Designing a minibinder for a bacterial PD(D/E)XK endonuclease domain

A tyrosine stands out at this binding site, sitting on a strand with an arginine and a lysine close by. It offers a partner both an aromatic ring to lean on and a hydroxyl group for hydrogen bonding. Neighboring strands carry a patch of methionines, valines and other aromatic residues. The target is a bacterial PD(D/E)XK endonuclease domain-containing protein, and the starting binder is a helical miniprotein of 91 residues. All structures and binding effects described here are computed predictions, not measurements.

Target sequence: MEVIEPEAKSFLDLALDRGYKIEKCSREMSRKGIDFNMKGVYKARNKEVHMLVAVKRRKSPKPSKYLDRWIWIEFKGSGGVDGWIYGIAHFIAFERSHDYIVVSRKALLDYVNSSKGKIRWDLPFVATPREAKYRIYQNPKTRCQITQILSKDIIQLEGAQVWEK

Starting binder: MDDDDDDDDDDEQIKVALEIIQDYYSSQKGEEARRFKRQLRRQAAKFGDPSVKAALLALLNNPDEAEALLSNLSESQFFSIVFLFFSVINR

A model of the two together, with the target as the first chain:
Amino acid sequence: MEVIEPEAKSFLDLALDRGYKIEKCSREMSRKGIDFNMKGVYKARNKEVHMLVAVKRRKSPKPSKYLDRWIWIEFKGSGGVDGWIYGIAHFIAFERSHDYIVVSRKALLDYVNSSKGKIRWDLPFVATPREAKYRIYQNPKTRCQITQILSKDIIQLEGAQVWEK
Amino acid sequence: MDDDDDDDDDDEQIKVALEIIQDYYSSQKGEEARRFKRQLRRQAAKFGDPSVKAALLALLNNPDEAEALLSNLSESQFFSIVFLFFSVINR
Repeated sequence: MEVIEPEAKSFLDLALDRGYKIEKCSREMSRKGIDFNMKGVYKARNKEVHMLVAVKRRKSPKPSKYLDRWIWIEFKGSGGVDGWIYGIAHFIAFERSHDYIVVSRKALLDYVNSSKGKIRWDLPFVATPREAKYRIYQNPKTRCQITQILSKDIIQLEGAQVWEK
Repeated sequence: MDDDDDDDDDDEQIKVALEIIQDYYSSQKGEEARRFKRQLRRQAAKFGDPSVKAALLALLNNPDEAEALLSNLSESQFFSIVFLFFSVINR
């Protein structure tokens, strides 16, 4: 029963290392899709600016080139409700094998709504999530609706940061 | 039915962030000032939007001009600058 897991840092740990205050949001904010209230702290004047962060965690503990390359965007959640891309987070932190991509939610929303986002809403929905690369997959049971876009296209959005674990 | 308050919370955060950025610029000296300026120049080169670039570069030269330029940005552009600012001054 020896635990020798390396110290892979969580998003919270990375934010603390970078000088932010960070705390889990209330249950009410969590229902709105927010995981953390991250505060930029200016000690010289004892002032803070808060930033609401939603973290999209990895679904697999093992490194995956596929999951590092393809980022899921959710337009509809379970039950067909508006997906997190339309929520209230200031930033989305996408977890990858060795880092997090931290990007403005509004910048990402603008990107996927533009012609530069390349999402083909004009084509029929695809049959499987794996096929949904700039195409739409809608789960017939849950009515969730997603696409996958390249992580490199997200990293290039203005103001995006990559935080290594 | 519709609660349309809380847009004022983002406006308040913008005002606080402007005060912080202005205070930091006016107070930095020596090697920290040089590091801050290098990081701003590097990051300004990465932004394509002329208004964001102009605001970032104004922080190097004239804080009063920077305040006016930052105030004209969209909220998402402004929060991206705030995020950058803290990543620079905390490192």

In the starting model, binder helix 1 runs past target Tyr42, Arg45, Lys47, Val49 and His50. Helix 5 covers the hydrophobic patch around target Tyr20, Met51 and Phe91, and a binder loop meets target Glu158. Every substitution below is in the binder, and each mutant is built from the running best and compared with it.

1. What does Ala17→Lys/Asp23→Ser/Phe83→Tyr do to the starting design? Result: Predicted binding is far weaker. In the original, Asp23 forms a salt bridge with target Arg45, Phe83 nestles into the hydrophobic patch, and Ala17 grazes target Val49. The mutant cannot be placed reliably on the target, so any explanation is tentative: it removes a charge partner and brings polar groups to greasy surfaces.

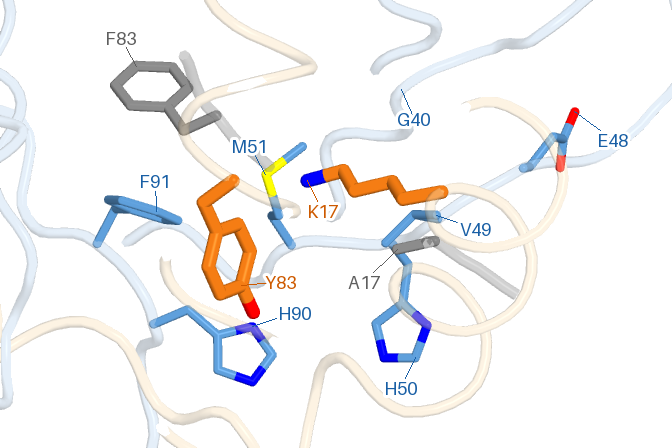
Phe83→Tyr and Ala17→Lys are laid onto the earlier design's pose, with old side chains in gray, new ones in orange, and target residues including Val49, Met51 and Phe91 in blue. These views use one predicted model apiece and draw its polar contacts as dashes; only those that persist from model to model count as bonds in the text.

2. How does helix 1 respond to Gln13→Lys/Glu19→Gln/Ile20→Arg? Result: Predicted affinity is much lower. Gln13 normally hydrogen bonds to target His50, Glu19 pairs with target Lys47, and Ile20 rests against target Tyr42 and Lys47. No dependable model of the new complex emerges, but making this helix more positive beside a lysine and an arginine plausibly causes repulsion.

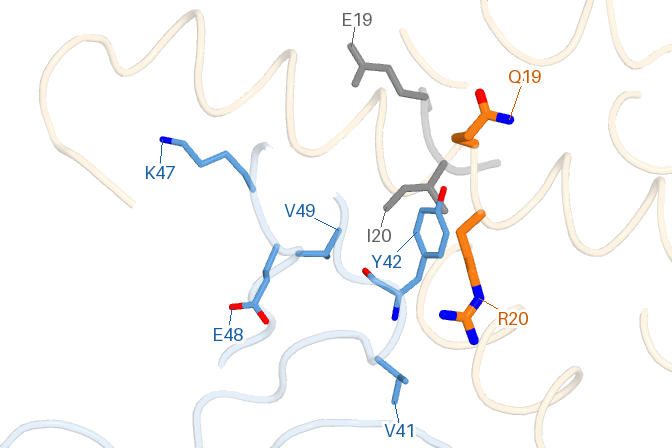
Ile20→Arg and Glu19→Gln are shown with target Tyr42, Lys47 and Val49.

3. What about the hydrophobic set Ile20→Leu/Asp23→Met/Ser87→Phe? Result: The mutant is predicted to bind far more weakly. Methionine cannot reproduce the salt bridge from Asp23 to target Arg45, and phenylalanine lacks the hydroxyl that links Ser87 to target Gln161. Those losses may matter, though the new contacts are too uncertain to describe.

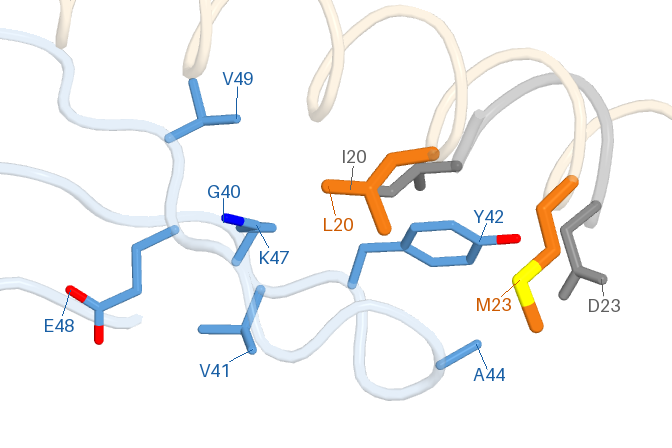
Ile20→Leu and Asp23→Met appear beside target Tyr42, Ala44 and Lys47.

4. What follows from Asp10→Leu/Gln13→Tyr/Phe83→Leu? Result: Predicted affinity falls steeply. Binder positions 10 and 13 lose their hydrogen bonds to target His90 and His50, respectively. Leu83 still reaches target Phe91 and Gln161, but no longer Tyr20, Met38, Met51, Val102 or Trp163. Leucine seems to cover too little of the patch, although the missing hydrogen bonds may share the blame.

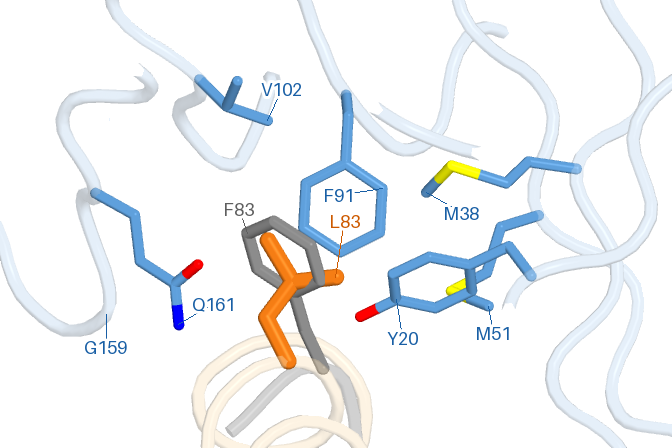
Phe83→Leu is drawn among target Tyr20, Met38, Met51, Phe91 and Gln161.

5. How does Asp49→Val/Ser80→Tyr/Asn90→Ile fare? Result: Modelled binding is much weaker. Beforehand, the Asp49 backbone hydrogen bonds to target Glu158, Asn90 to the backbone of target Arg18, and Ser80 lightly brushes target Phe91, Ser104 and Glu158. Tyrosine might crowd that spot, and isoleucine has no amide to offer, but there is no trustworthy arrangement in which to check either idea.

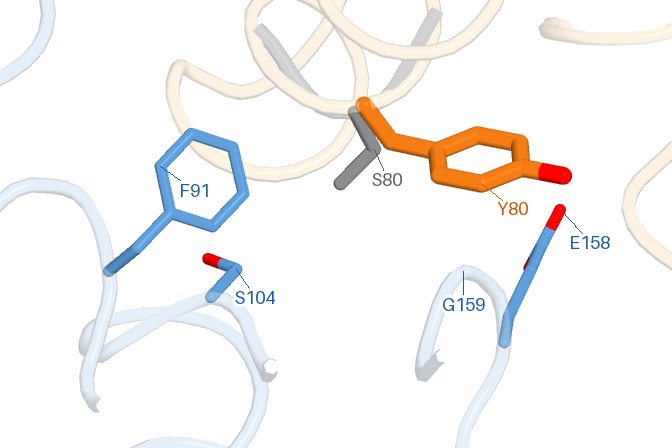
Ser80→Tyr is shown near target Phe91, Ser104 and Glu158.

6. What happens with Ser27→Lys/Glu75→Met/Phe79→Tyr? Result: Predicted binding is stronger, and this mutant becomes the running best. Tyr79 keeps the old ring's contacts with target His90 and Phe91, while contact with target Met51 passes to binder Val82. Lys27 only skims target Tyr42 and Ala44, and position 75 has no lasting contact before or after. These small shifts do not clearly explain the gain.

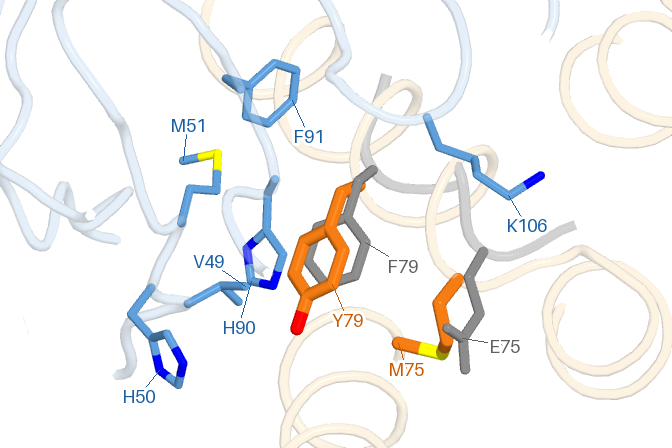
Phe79→Tyr and Glu75→Met appear with target Met51, His90, Phe91 and Lys106.

7. Where does Tyr24→His/Leu70→Ile/Ser80→Gln lead? Result: Predicted affinity is higher, so these substitutions are also carried forward. Where serine hardly reached, Gln80 lies against target Ser104 and hydrogen bonds to the backbone of target Glu158. His24 preserves the earlier contacts with target Tyr42, and position 70 stays out of the interface. The longer polar side chain at 80 is a plausible contributor, though it is not tested alone.

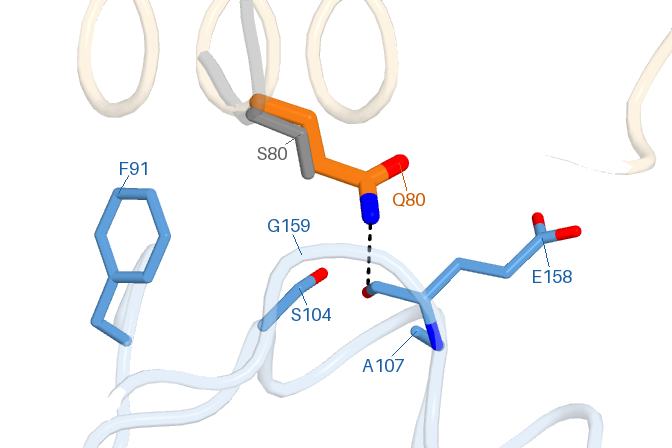
Ser80→Gln is drawn with target Phe91, Ser104 and Glu158.

8. What is the effect of Gln13→Asn/Ser76→Asn/Asn90→Gly? Result: Binding is predicted to be far weaker. The shorter Asn13 holds the backbone of target His50 but loses the hydrogen bond to its side chain. Gly90 gives up the bond to the backbone of target Arg18, and binder Phe83 slips off target Tyr20. A new hydrogen bond from Asn76 to target Ser104 apparently fails to compensate.

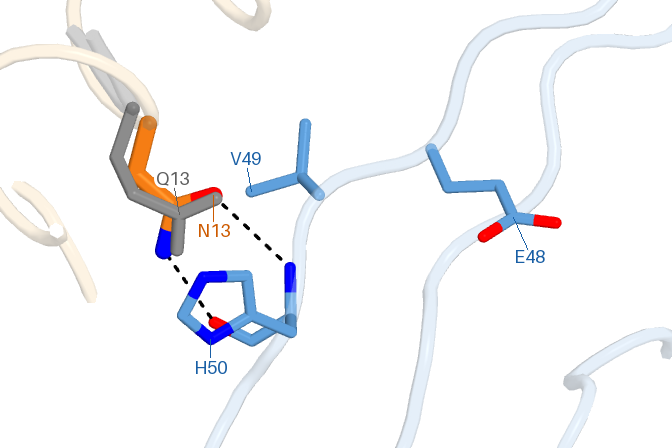
Gln13→Asn is shown beside target Glu48, Val49 and His50.

9. How does the same asparagine behave in Asp8→Glu/Gln13→Asn/Gly48→Arg? Result: Predicted affinity is lower. Asn13 again misses the side-chain hydrogen bond to target His50, while position 8 makes no consistent contact. Arg48 retains glycine's backbone bond to target Glu158, but binder Asp49 now sits close to that glutamate, where their negative charges may repel.

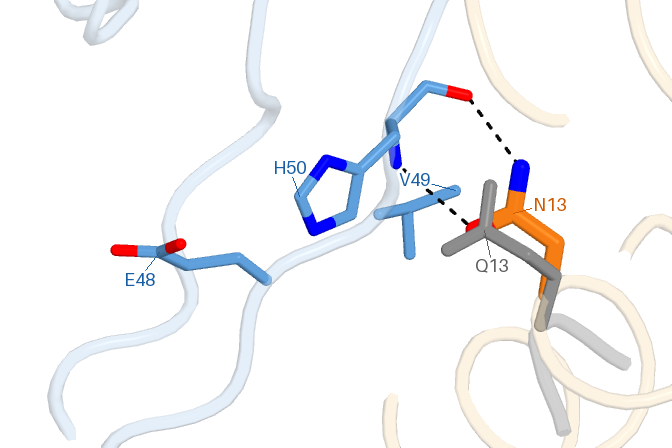
Target Glu48, Val49 and His50 accompany the Gln13→Asn substitution.

10. And what of Gln13→Asn/Lys46→Arg/Gly48→Arg? Result: Computed binding is weaker. Arg46, like the lysine before it, only brushes the target, and Arg48 keeps the backbone bond to target Glu158. Asn13 shows the same missing hydrogen bond, suggesting that glutamine's extra reach matters. However, this mutant and the previous one also share Arg48, so the two effects cannot be separated.

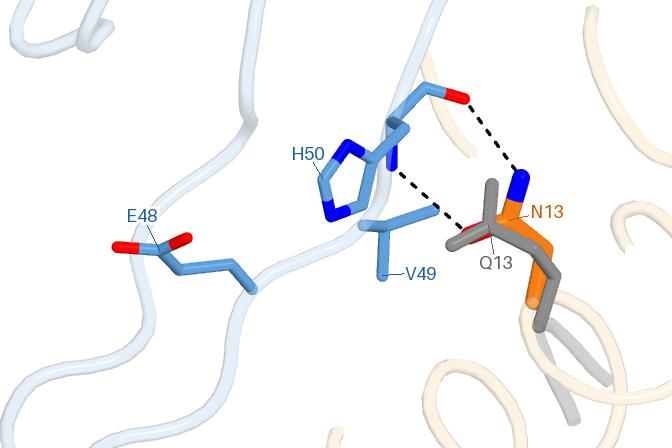
This view shows Gln13→Asn along target Glu48, Val49 and His50.

11. What does Gln13→Leu/Val16→Ala/Lys46→Tyr bring? Result: Predicted affinity drops sharply. A leucine side chain cannot make Gln13's hydrogen bonds to target His50, and alanine offers less surface than Val16 to target Lys47. These are inferences from the old contacts, since the mutant's position on the target is unresolved.

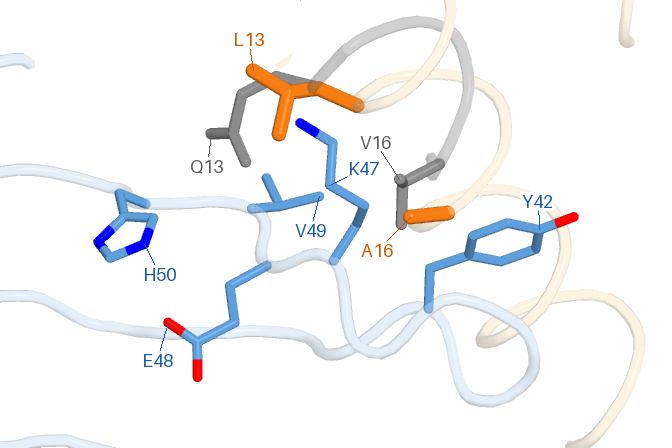
Gln13→Leu and Val16→Ala are drawn near target Lys47, Val49 and His50.

12. How does Gln13→Ala/Lys27→Ser/Phe47→Ile compare? Result: Much weaker binding is predicted. Ala13 lets go of target Val49 and His50, and Ile47 merely grazes target Glu158, where the phenylalanine ring lay across both Glu158 and Gly159. Binder position 27 remains peripheral. The design appears to loosen at helix 1 and the loop together.

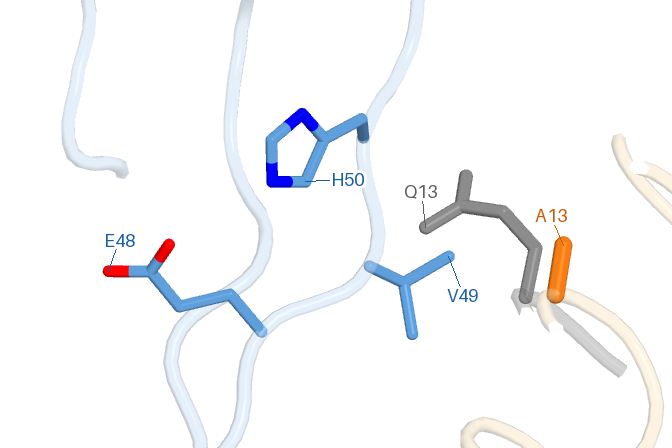
Gln13→Ala appears with target Glu48, Val49 and His50.

13. What comes of Ile20→His/Asp23→Ala/Phe78→His? Result: Expected affinity is far lower. His20 touches target Tyr42 but not Lys47, Ala23 loses target Tyr42 and Arg45, and position 78 remains off the interface. The disturbance seems to spread along helix 1: Glu19 loses its salt bridge, and Gln13 and His24 lose hydrogen bonding. New contacts from binder Val16 and Phe86 to target Tyr42 are evidently too little in return.

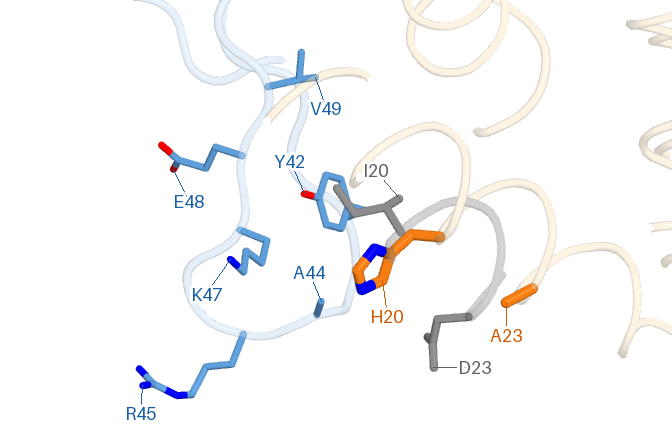
Ile20→His and Asp23→Ala are shown with target Tyr42, Arg45 and Lys47.

14. What do the aromatic substitutions Glu19→Trp/Lys27→Tyr/Ser76→Tyr do? Result: Predicted binding weakens. Trp19 leans on target Arg45 and Lys47, Tyr27 hydrogen bonds to that arginine, and Tyr76 reaches target His90 as well as Lys106. Yet target Lys47 loses both its salt bridge and its contact with binder Val16. Extra surface may be a poor trade for a well-placed charge.

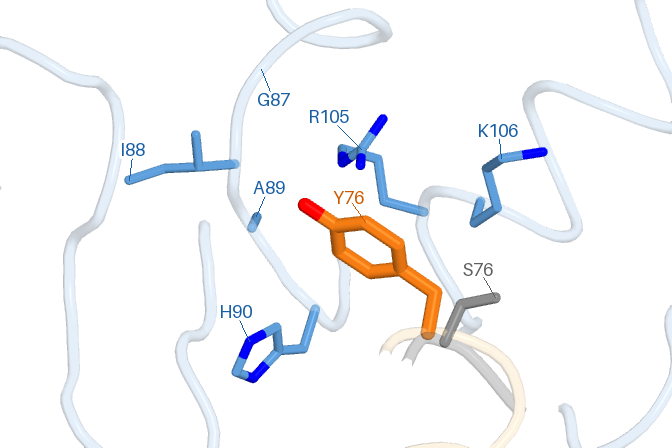
Ser76→Tyr is drawn near target His90, Arg105 and Lys106.

15. How does Gln13→Leu/Phe47→Tyr/Gln80→Phe turn out? Result: Modelled affinity is much lower. In the running best, these glutamines hydrogen bond to target His50 and Glu158, and neither hydrophobic replacement has a side chain that can do so. With no reliable structure for the mutant, the role of the added hydroxyl at binder position 47 is unclear.

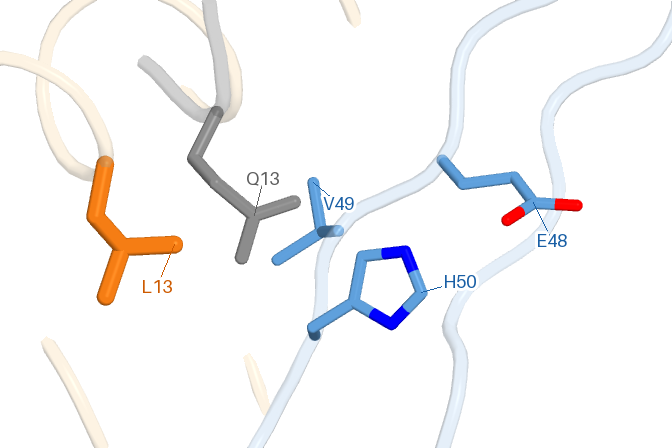
Gln13→Leu is shown against target Glu48, Val49 and His50.

16. How does helix 5 take Ser76→Arg/Gln80→Leu/Phe83→Val? Result: Predicted binding is far weaker. The complex cannot be modelled with confidence, but chemistry suggests several causes. Valine is much smaller than the ring that covers the hydrophobic patch, leucine cannot supply Gln80's hydrogen bond, and Arg76 brings positive charge to a position beside target Lys106.

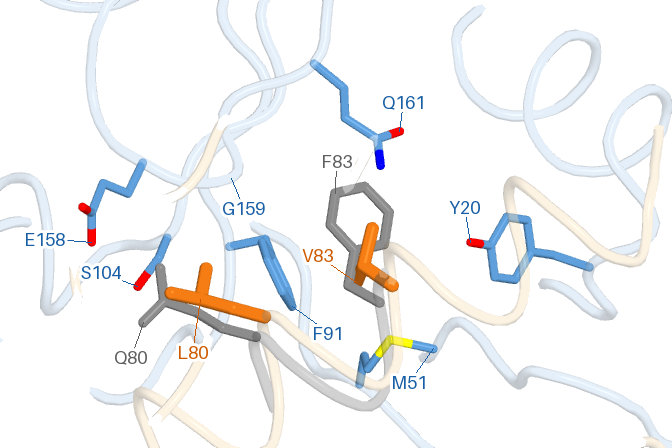
Phe83→Val and Gln80→Leu appear among target Tyr20, Met51, Phe91, Ser104 and Glu158.

17. What changes with Asp9→Arg/Asp49→Arg/Ser76→Gln? Result: Predicted affinity is lower. Arg9 loses a faint touch on target His50, Arg49 keeps its backbone bond to target Glu158 and now rests against it, and Gln76 reaches target Ala107 as well as Lys106. These contacts do not account for the decline.

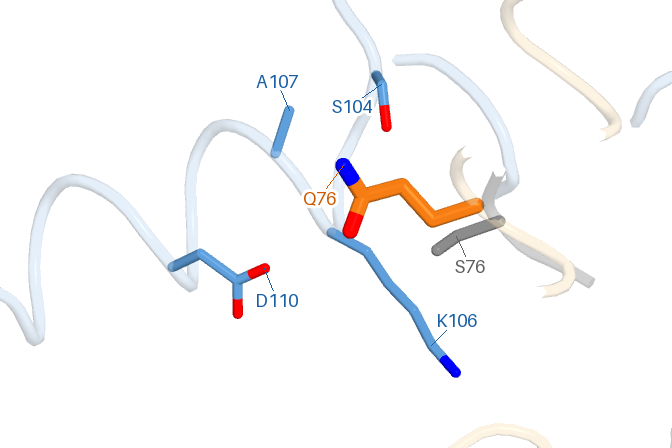
Ser76→Gln is drawn with target Ser104, Lys106 and Ala107.

The best design overall is mutant 7, which has stronger predicted binding than the start and a confidently modelled interface. It carries Tyr24→His/Ser27→Lys/Leu70→Ile/Glu75→Met/Phe79→Tyr/Ser80→Gln.

Final binder: MDDDDDDDDDDEQIKVALEIIQDHYSKQKGEEARRFKRQLRRQAAKFGDPSVKAALLALLNNPDEAEALISNLSMSQFYQIVFLFFSVINR

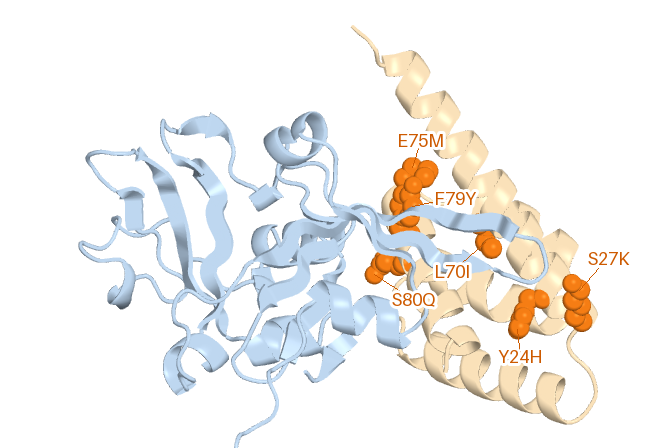
The whole final complex shows the target in pale blue and the binder in pale orange, with side chains that differ from the start as orange spheres.

So what does this target want from a binder? Because the substitutions come in groups, each preference is an inference. On helix 5, the predictions favor phenylalanine at position 83, covering the patch around target Tyr20, Met51 and Phe91, with hydrophobic Val82 and Phe86 alongside. They favor polar groups at the rim: the best design has Tyr79 against target Met51, His90 and Phe91, a small Ser76 by target Lys106, and the amides of Gln80 and Asn90 bonded to the target backbone. In the binder loop, it keeps the Phe47 ring and the backbone hydrogen bonds at target Glu158.

On helix 1, the predictions favor glutamine at 13, long enough to bond with both the backbone and side chain of target His50. They also favor hydrophobic Val16 and Ile20 against target Lys47, with the isoleucine also meeting target Tyr42, and acidic Glu19 and Asp23 opposite target Lys47 and Arg45. They argue against neutralizing those acids, trading hydrogen-bonding amides for greasy side chains, or adding bulk simply to gain contact. Every mutant that replaces binder Gln13, Ile20, Asp23 or Phe83 has weaker predicted binding, making these the first residues to preserve.